User: The target is a putative glycosyltransferase from Enterobacteriaceae.

Target sequence: MDESYVKQGLFESVAIIREALKKGCLVDIHSKNADVFCKIQKLDASGFYVPWEGDAPETEENLEVEIFADTGKFEFHAAASAFNAPGGENWLYIHYPDAINVTQRRKHPRLTFSDRRVYTAQGKFNDGLYYQFRIKDLSPGGCALIAEDGERAQALIGTTLRNIELDFGSHGTLAADLFVLSSEKMAASDDDAAPAWHLSCQFKRISEPMRRNLDSIVIKLLLEEKRLHRL

Starting nanobody, numbered sequentially along the chain: EVQLVESGGGLVQPGGSLTLSCAASGFSISNYSMAWYRQAPGKKRELVAGVLVNGRTNYMDSVKGRFTISRDNAKNSVYLQMNSLRAEDTAVYYCAALSLDVNTDPYWGQGTLVTVSS

Predicted complex (target, then binder):
């Protein structure tokens, strides 16, 4: 039986949050009034501190928290309270959750697409224009995109590309929000090749219908790959 | 010198009980989250039970209701009470300590063997 998420209990959740502080991982926090990207500043016995910009969450609000690490995406809900740091900064104190879901520790293959299998991701960006990227690879937790504009690639790091359509042709389509973790310039195959940048992206907030759709697409792509290599 | 020393392992019949102890020296456990892990032959190490600095506990599903973790900060010790033992509980049990200070590496004990066999 394949598992979409691995639940980590309370102790392992604290260990994950501790490692996120140590490695300076990006954290995305969703409240009713704001979405804030931040880094964890300090651990305490019952929770952890993050800087906060904007209106404080309501006292009983459960925040949605996502932590982006090289080893996976960690998701949980947690209660929070406002905290004034000693230096006068506005911080939020977030209580440790009972469990964290790990979305990228599933044992699904990473599918890498050659120039013979061109699939695209497209959507409307903040400037009002549609953009299209080639999909370099796909995994259950994210994808890599190929960008041809280095300045745009750099500007996307740390942002969320909302409502992006990943189009796998006859195998289906997936609408997803993508968090851009990093950009890396690809080695050119010759001097005449146009420059390209590898954007590493993670899926934000995978709903159950979205997960079922993604799994169906991955299965179809795997079956096609096996058929093409059958001899 | 920092040490975690486990004791109380041994051979026990199915359905029996054991109490594992972990004594810490060279540091105070009062600022550490403490845990018991186990590793059976040929398997990955897994969390059995944990207790945070603030006293909150958690257990792996297969031991809930059978095992109880406790800490005694005054004695600088952590305990694992294991009841209704089963063959699948056979493993080396390790004590671990995790500091709130991220610059301090986790501490691990040497382990104590628990064998559940008729």
């Amino acid at each position: 039986m394949d598992e979409s998420y691995v639940k980590q209990g309370l102790f392992e959740s604290v260990a994950i949050i501790r490692e996120a502080l140590k490695k300076g991982c990006l954290v995305d926090i969703h409240s009713k009034n704001a979405d804030v990207f931040c880094k964890i500043q300090k651990l305490d016995a019952s929770g952890f501190y993050v800087p906060w910009e904007g209106d404080a969450p309501e006292t009983e609000e459960n925040l949605e928290v996502e932590i982006f690490a090289d080893t996976g995406k960690f998701e949980f809900h947690a209660a929070a309270s406002a905290f004034n740091a000693p230096g006068g900064e506005n911080w939020l104190y977030i209580h440790y959750p009972d469990a964290i879901n790990v979305t990228q520790r599933r044992k699904h293959p990473r599918l890498t697409f050659s120039d013979r299998r061109v699939y695209t991701a497209q959507g409307k960006f903040n400037d009002g224009l549609y953009y299209q990227f080639r999909i370099k690879d796909l995994s259950p937790g994210g994808c890599a995109l190929i960008a041809e504009d280095g300045e745009r690639a750099q500007a996307l790091i740390g942002t969320t590309l909302r409502n992006i359509e990943l189009d796998f042709g006859s195998h289906g389509t997936l609408a997803a929000d993508l968090f851009v973790l990093s950009s890396e310039k690809m080695a050119a195959s010759d001097d005449d090749a146009a420059p390209a940048w590898h954007l590493s992206c993670q899926f934000k907030r995978i709903s159950e219908p979205m997960r079922r759709n993604l799994d169906s697409i991955v299965i179809k792509l795997l079956l096609e790959e096996k058929r093409l290599h059958r001899l | 010198e920092v040490q975690l020393v486990e004791s109380g392992g041994g051979l026990v019949q199915p359905g029996g009980s054991l109490t594992l102890s972990c004594a810490a020296s060279g540091f105070s456990i009062s600022n550490y989250s403490m845990a018991w892990y186990r590793q059976a032959p040929g398997k990955k190490r897994e969390l059995v039970a944990g207790v945070l600095v603030n006293g909150r506990t958690n257990y792996m599903d297969s031991v809930k209701g059978r095992f109880t973790i406790s800490r005694d900060n005054a004695k600088n010790s952590v305990y694992l009470q294991m009841n209704s033992l089963r063959a699948e509980d056979t493993a080396v049990y390790y004590c671990a300590a995790l500091s709130l200070d991220v610059n301090t590496d986790p501490y691990w004990g040497q382990g104590t063997l628990v064998t559940v066999s008729s």

Model: All structures and binding outcomes here are computational predictions, and none comes from an assay.

User: The first step is V53I, in the binder's CDR2. Is this variant predicted to be the better binder?

Model: No, it is predicted to be far worse, so the starting design remains the parent. Binder Val53 rests against target Ala45, whereas with isoleucine no reliable binding mode emerges. The swap adds only one carbon, which suggests there is little spare room beside this target loop.

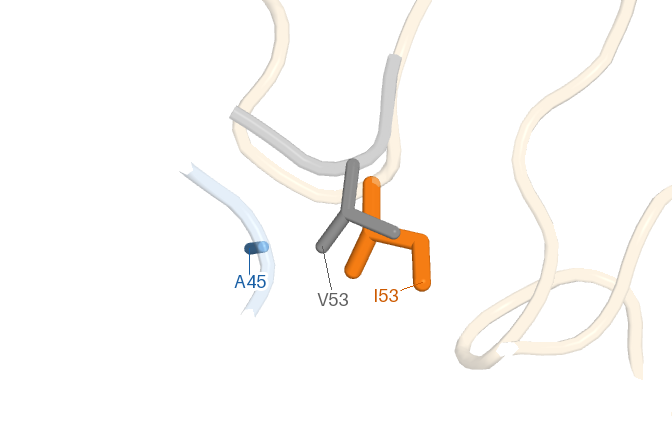
Close-up of V53I with target Ala45, showing the old side chain in gray, the new one in orange and the target in blue. Dashes in these pictures mark polar contacts in a single prediction; the discussion ignores those that don't recur across predictions.

User: What verdict would you give T104I, in CDR3?

Model: Favourable; predicted binding goes up, and this variant becomes the parent. Binder residue 104 hydrogen-bonds to target Arg18 through its backbone both before and after, so the contacts do not explain the gain. Isoleucine keeps threonine's branching next to the backbone while dropping the hydroxyl, which may suit the loop.

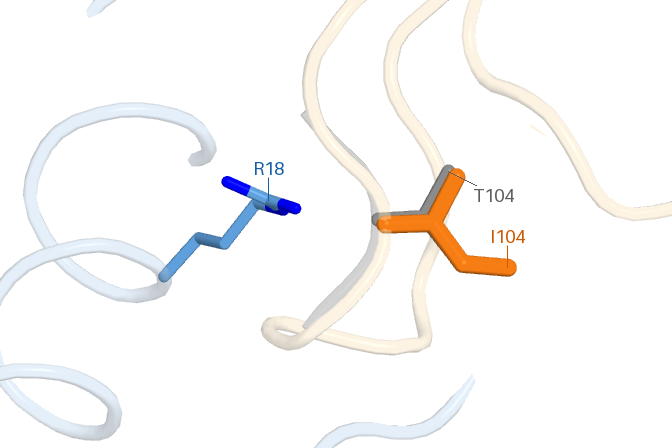
Close-up of T104I with target Arg18.

User: True or false: S33V, in CDR1, strengthens binding to the target.

Model: False; predicted binding gets much weaker, and the parent keeps serine. Binder Ser33 lies against target Phe11, a helix residue also surrounded by binder Ala35, Tyr37, Leu47, Leu52 and Leu98. With valine, the nanobody cannot be placed with any certainty. A branched side chain may fit this spot poorly, or the serine hydroxyl may matter.

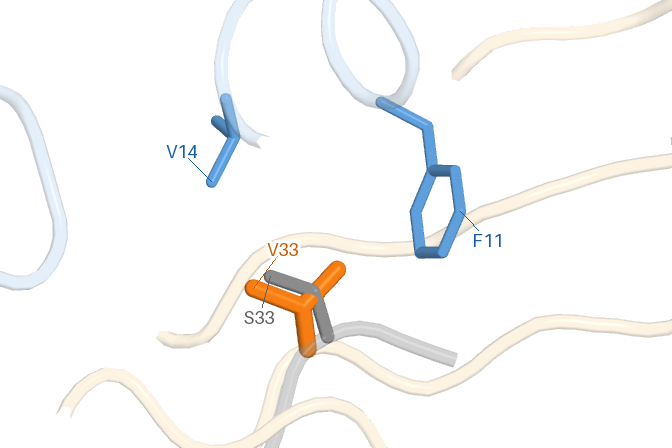
Close-up of S33V with target Phe11 and Val14.

User: Does binding get worse or better with N54V, in CDR2?

Model: Much worse, by the prediction, so the swap is dropped. Binder Asn54 touches target Ala45 and hydrogen-bonds to target Ser46. Valine still touches Ala45 but has no polar group to offer Ser46. Binder Arg56 also loses its hydrogen bond to the backbone of target Tyr96. The likely lesson is that position 54 needs a polar partner for the serine.

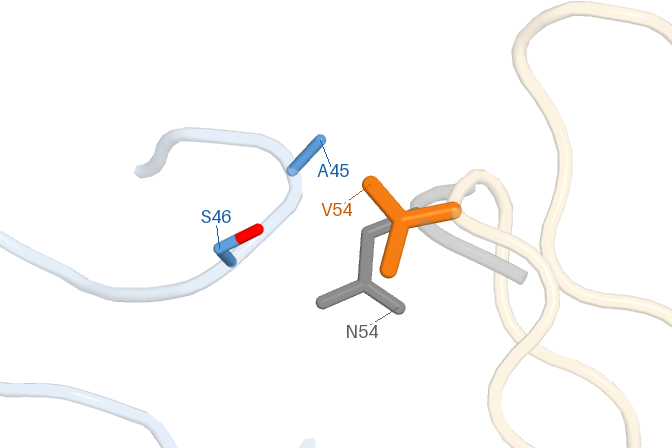
Close-up of N54V with target Ala45 and Ser46.

User: Is the N54D variant predicted to be the better binder?

Model: No, it is predicted to be comparable, and Asn54 stays. Aspartate has nearly the same shape, keeps the contact with target Ala45 and the hydrogen bond to target Ser46, and now also nestles against that serine. Meanwhile, binder Arg56 loses its salt bridge to target Asp98. A short, hydrogen-bonding side chain seems acceptable here, with no net benefit from the charge.

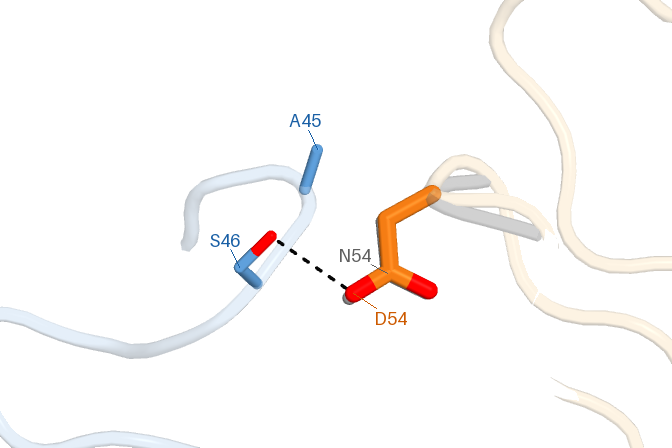
Close-up of N54D with target Ala45 and Ser46.

User: What is your verdict on N58E, also in CDR2?

Model: Neutral; predicted binding is flat, and the parent is unchanged. Binder Asn58 touches target Leu10 and Phe11 and hydrogen-bonds to the Phe11 backbone. Glutamate lies against target Gly9 and Leu10 and bonds to the backbone of both Leu10 and Phe11.

Elsewhere, binder Tyr37 gains a hydrogen bond to target Glu12, and binder Leu100 reaches target Leu43. However, binder Leu52 loses touch with target Val14, and binder Arg56 loses its bond to the target's Tyr96 backbone. These changes plausibly cancel out.

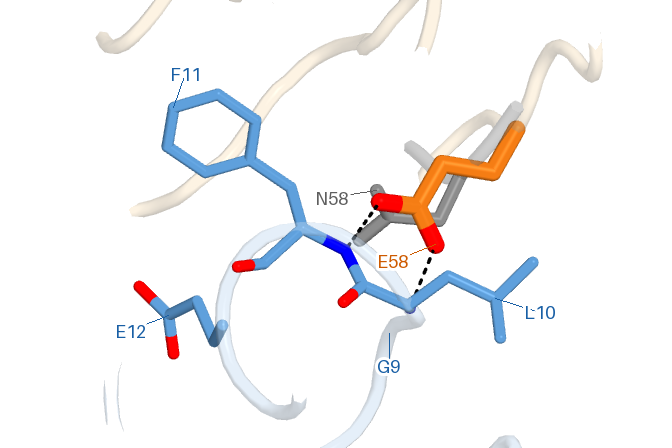
Close-up of N58E with target Gly9, Leu10, Phe11 and Glu12.

User: True or false: D105Y, in CDR3, strengthens binding.

Model: False; computed binding is far weaker, and the swap is left behind. Binder Asp105 forms a salt bridge with Lys22 on the target helix, while the tyrosine variant yields no trustworthy complex. Tyrosine is neutral and much larger, so the lost charge pairing, the added bulk or both could be responsible.

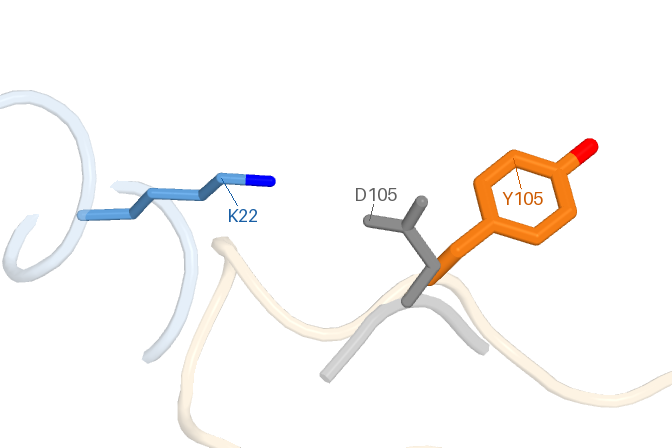
Close-up of D105Y, overlaid on the parent's pose, with target Lys22.

User: Can you tell me whether binding gets worse or better with L100N, in the same loop?

Model: It is expected to get far worse, so leucine stays. Binder Leu100 leans on target Asp44 and Ala45, where a strand runs into a loop. With asparagine, the binding arrangement becomes uncertain. The two side chains are broadly similar in size, which points to leucine's nonpolar surface as the useful feature.

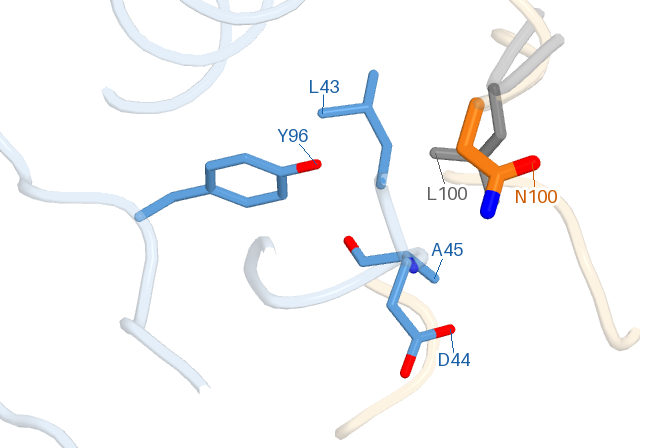
Close-up of L100N with target Leu43, Asp44, Ala45 and Tyr96.

User: Is V102F, another CDR3 swap, predicted to give the better binder?

Model: No, it is predicted to be much worse, and the parent stands. Binder Val102 sits against Arg18, Leu21 and Lys22 on the target helix, with its backbone hydrogen-bonded to Arg18. The phenylalanine variant has no dependable fit. Its ring is probably too large to let the loop lie so close to the helix.

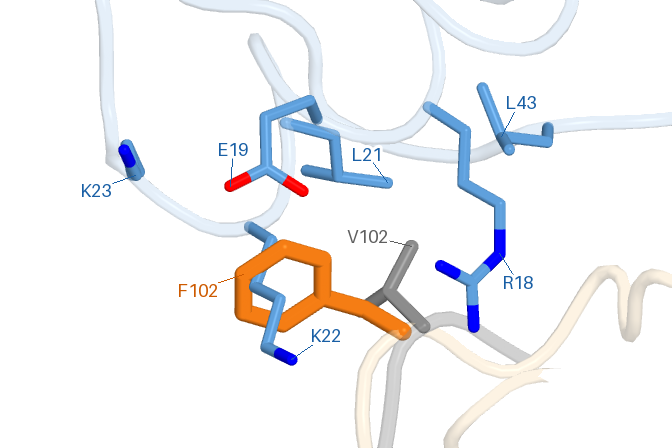
Close-up of V102F, overlaid on the parent's pose, with target residues including Arg18, Leu21 and Lys22.

User: What verdict would you give L52I, in CDR2?

Model: Favourable; modelled binding goes up, and L52I joins T104I in the parent. Like leucine, binder Ile52 covers the hydrophobic patch of target Leu10, Phe11 and Val14. The new contact is nearby, where binder Asn54 now presses against target Ser46. Moving the branch closer to the backbone may settle CDR2 into a better fit without adding volume.

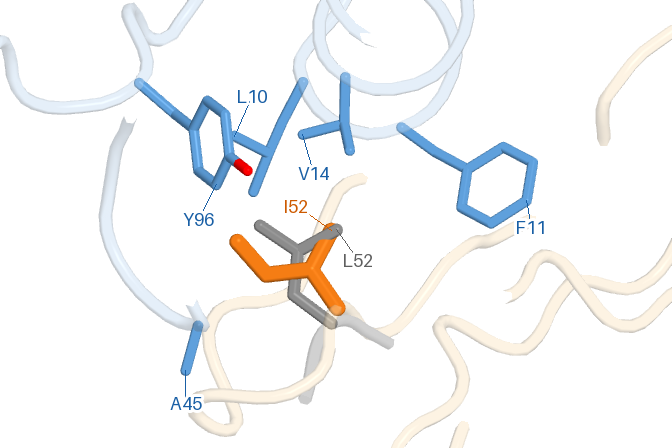
Close-up of L52I with target Leu10, Phe11, Val14, Ala45 and Tyr96.

User: True or false: N54Y strengthens binding to the target.

Model: False; predicted binding falls sharply, so Asn54 is retained. In the parent it touches target Ala45 and Ser46 and hydrogen-bonds to the latter, but with tyrosine no convincing interface forms. Tyrosine's hydroxyl sits at the far end of a large ring. Taken with the valine and aspartate results, this suggests the position needs to be short as well as polar.

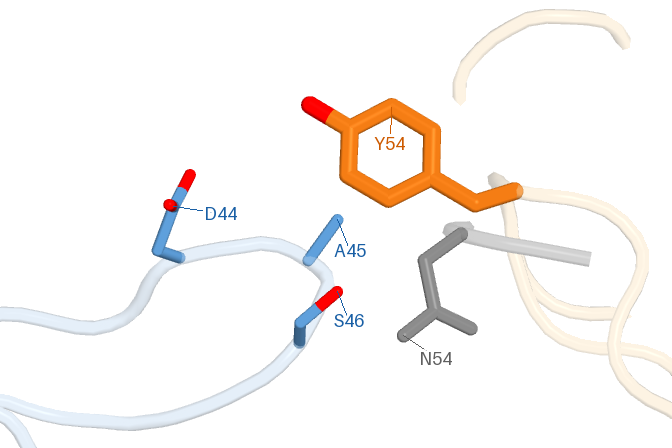
Close-up of N54Y with target Asp44, Ala45 and Ser46.

User: Does N58M make binding worse or better?

Model: Far worse, according to the prediction, and it is not carried forward. Binder Asn58 touches target Leu10 and hydrogen-bonds to the backbone of target Phe11. Methionine touches both residues but loses that bond. Since glutamate keeps the bond and is tolerated, a polar partner for the backbone at the start of this helix appears to matter more than extra hydrophobic contact.

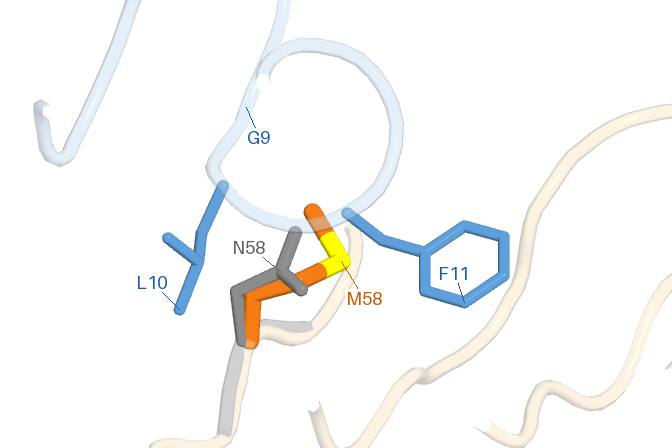
Close-up of N58M with target Gly9, Leu10 and Phe11.

User: Is the R56M variant, in CDR2, predicted to be the better binder?

Model: No, it is predicted to be worse, and arginine stays. Binder Arg56 lies along target Leu10, hydrogen-bonds to the backbone of target Tyr96 and forms a salt bridge with target Asp98. Methionine preserves only the Leu10 contact, although binder Asn58 now reaches target Gly9. N54D and N58E each lose one of these polar links at no net cost, so losing them together may be what hurts.

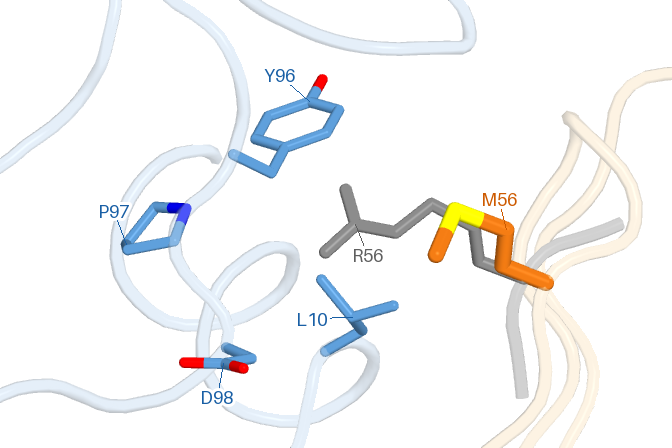
Close-up of R56M with target Leu10, Tyr96, Pro97 and Asp98.

User: How would you judge S99D, in CDR3?

Model: Unfavourable; predicted binding goes down steeply, and the parent keeps Ser99. That residue hydrogen-bonds to target Arg18 through its backbone, and the aspartate variant cannot be positioned reliably. An acid near an arginine may look attractive, but a backbone bond does not mean the side chain points toward it. The larger, charged group may instead disturb the loop.

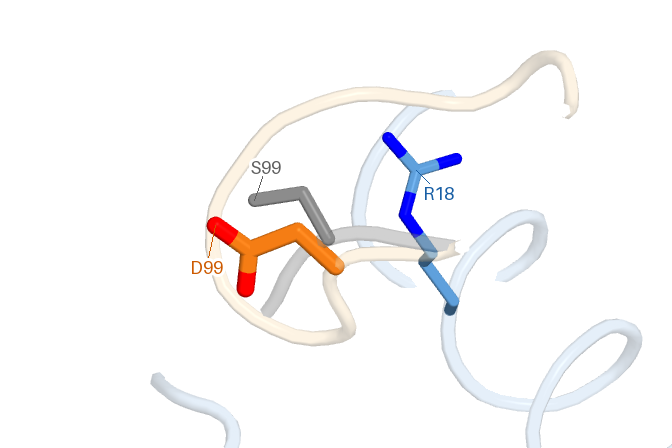
Close-up of S99D, overlaid on the parent's pose, with target Arg18.

User: True or false: V102W strengthens binding.

Model: False; modelled binding is much weaker, so valine remains. Binder Val102 fits against target Arg18, Leu21 and Lys22, whereas tryptophan leaves the complex without a credible arrangement. This echoes phenylalanine and supports the inference that this part of the helix has no room for an aromatic ring.

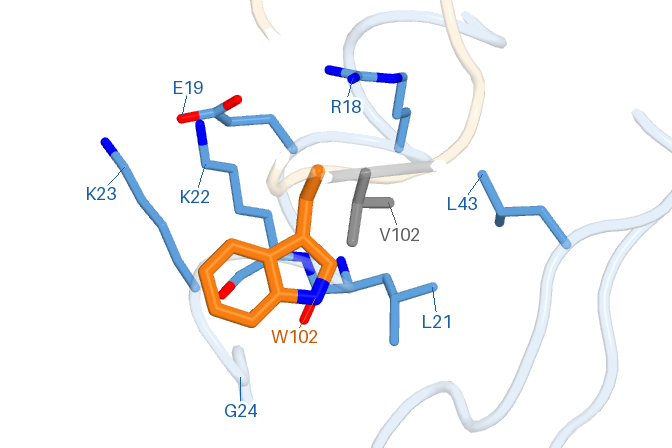
Close-up of V102W, overlaid on the parent's pose, with target residues including Arg18, Leu21 and Lys22.

User: Can you tell me whether binding gets worse or better with S33W?

Model: It is predicted to get far worse, and the swap is not kept. Binder Ser33 touches only target Phe11, while tryptophan also reaches target Val14, Arg18 and Tyr96. Binder Asn58 gains contact with Phe11, but binder Tyr37 loses it. As valine also fares badly, extra bulk here probably distorts the pocket around Phe11. Touching more of the target does not guarantee a better fit.

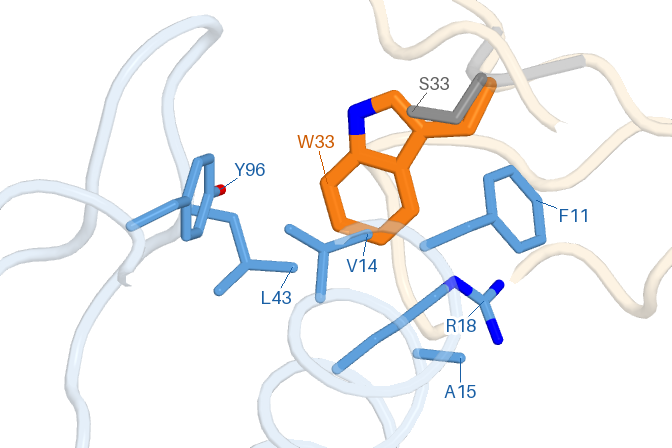
Close-up of S33W with target residues including Phe11, Val14, Arg18 and Tyr96.

User: Which design is best overall, and what does this target want from a binder?

Model: The best is T104I+L52I, which is predicted to bind far better than the start and has a confidently modelled interface.

Final sequence: EVQLVESGGGLVQPGGSLTLSCAASGFSISNYSMAWYRQAPGKKRELVAGVIVNGRTNYMDSVKGRFTISRDNAKNSVYLQMNSLRAEDTAVYYCAALSLDVNIDPYWGQGTLVTVSS

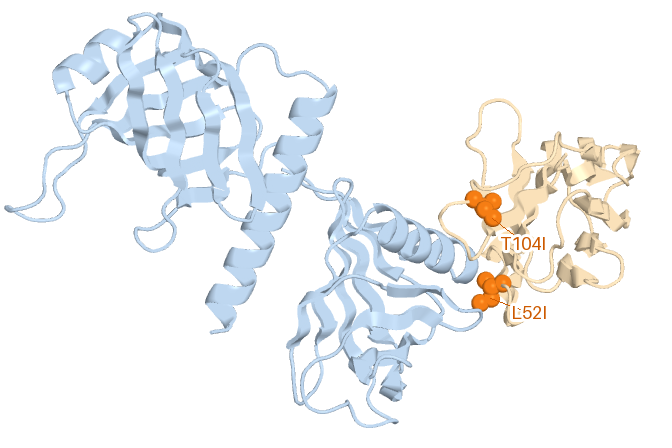
The whole final complex, with the target in pale blue, the binder in pale orange and the side chains changed by T104I+L52I as orange spheres.

The predictions favour a snug, largely hydrophobic pocket around target Phe11, formed by binder Ser33, Ala35, Tyr37, Leu47, Ile52 and Leu98. Among the residues tried, small serine suits position 33, and isoleucine outranks leucine at 52.

Beside that pocket, they favour polar side chains in CDR2: asparagine or aspartate at 54 for target Ser46, asparagine or glutamate at 58 for the target's Phe11 backbone, and arginine at 56 for target Tyr96 and Asp98. Binder Val53 and Leu100 supply nonpolar contact with target Ala45 and Asp44, respectively.

In CDR3, they favour a backbone that hydrogen-bonds to target Arg18, with serine at 99, compact valine at 102, isoleucine at 104, and aspartate at 105 to pair with target Lys22.

They argue against added bulk at binder positions 33, 53 and 102, nonpolar swaps at 54, 56 and 58, tyrosine at 54 or 105, aspartate at 99 and asparagine at 100. The predicted gains come from modest changes in side-chain shape and polarity that leave the main interactions in place.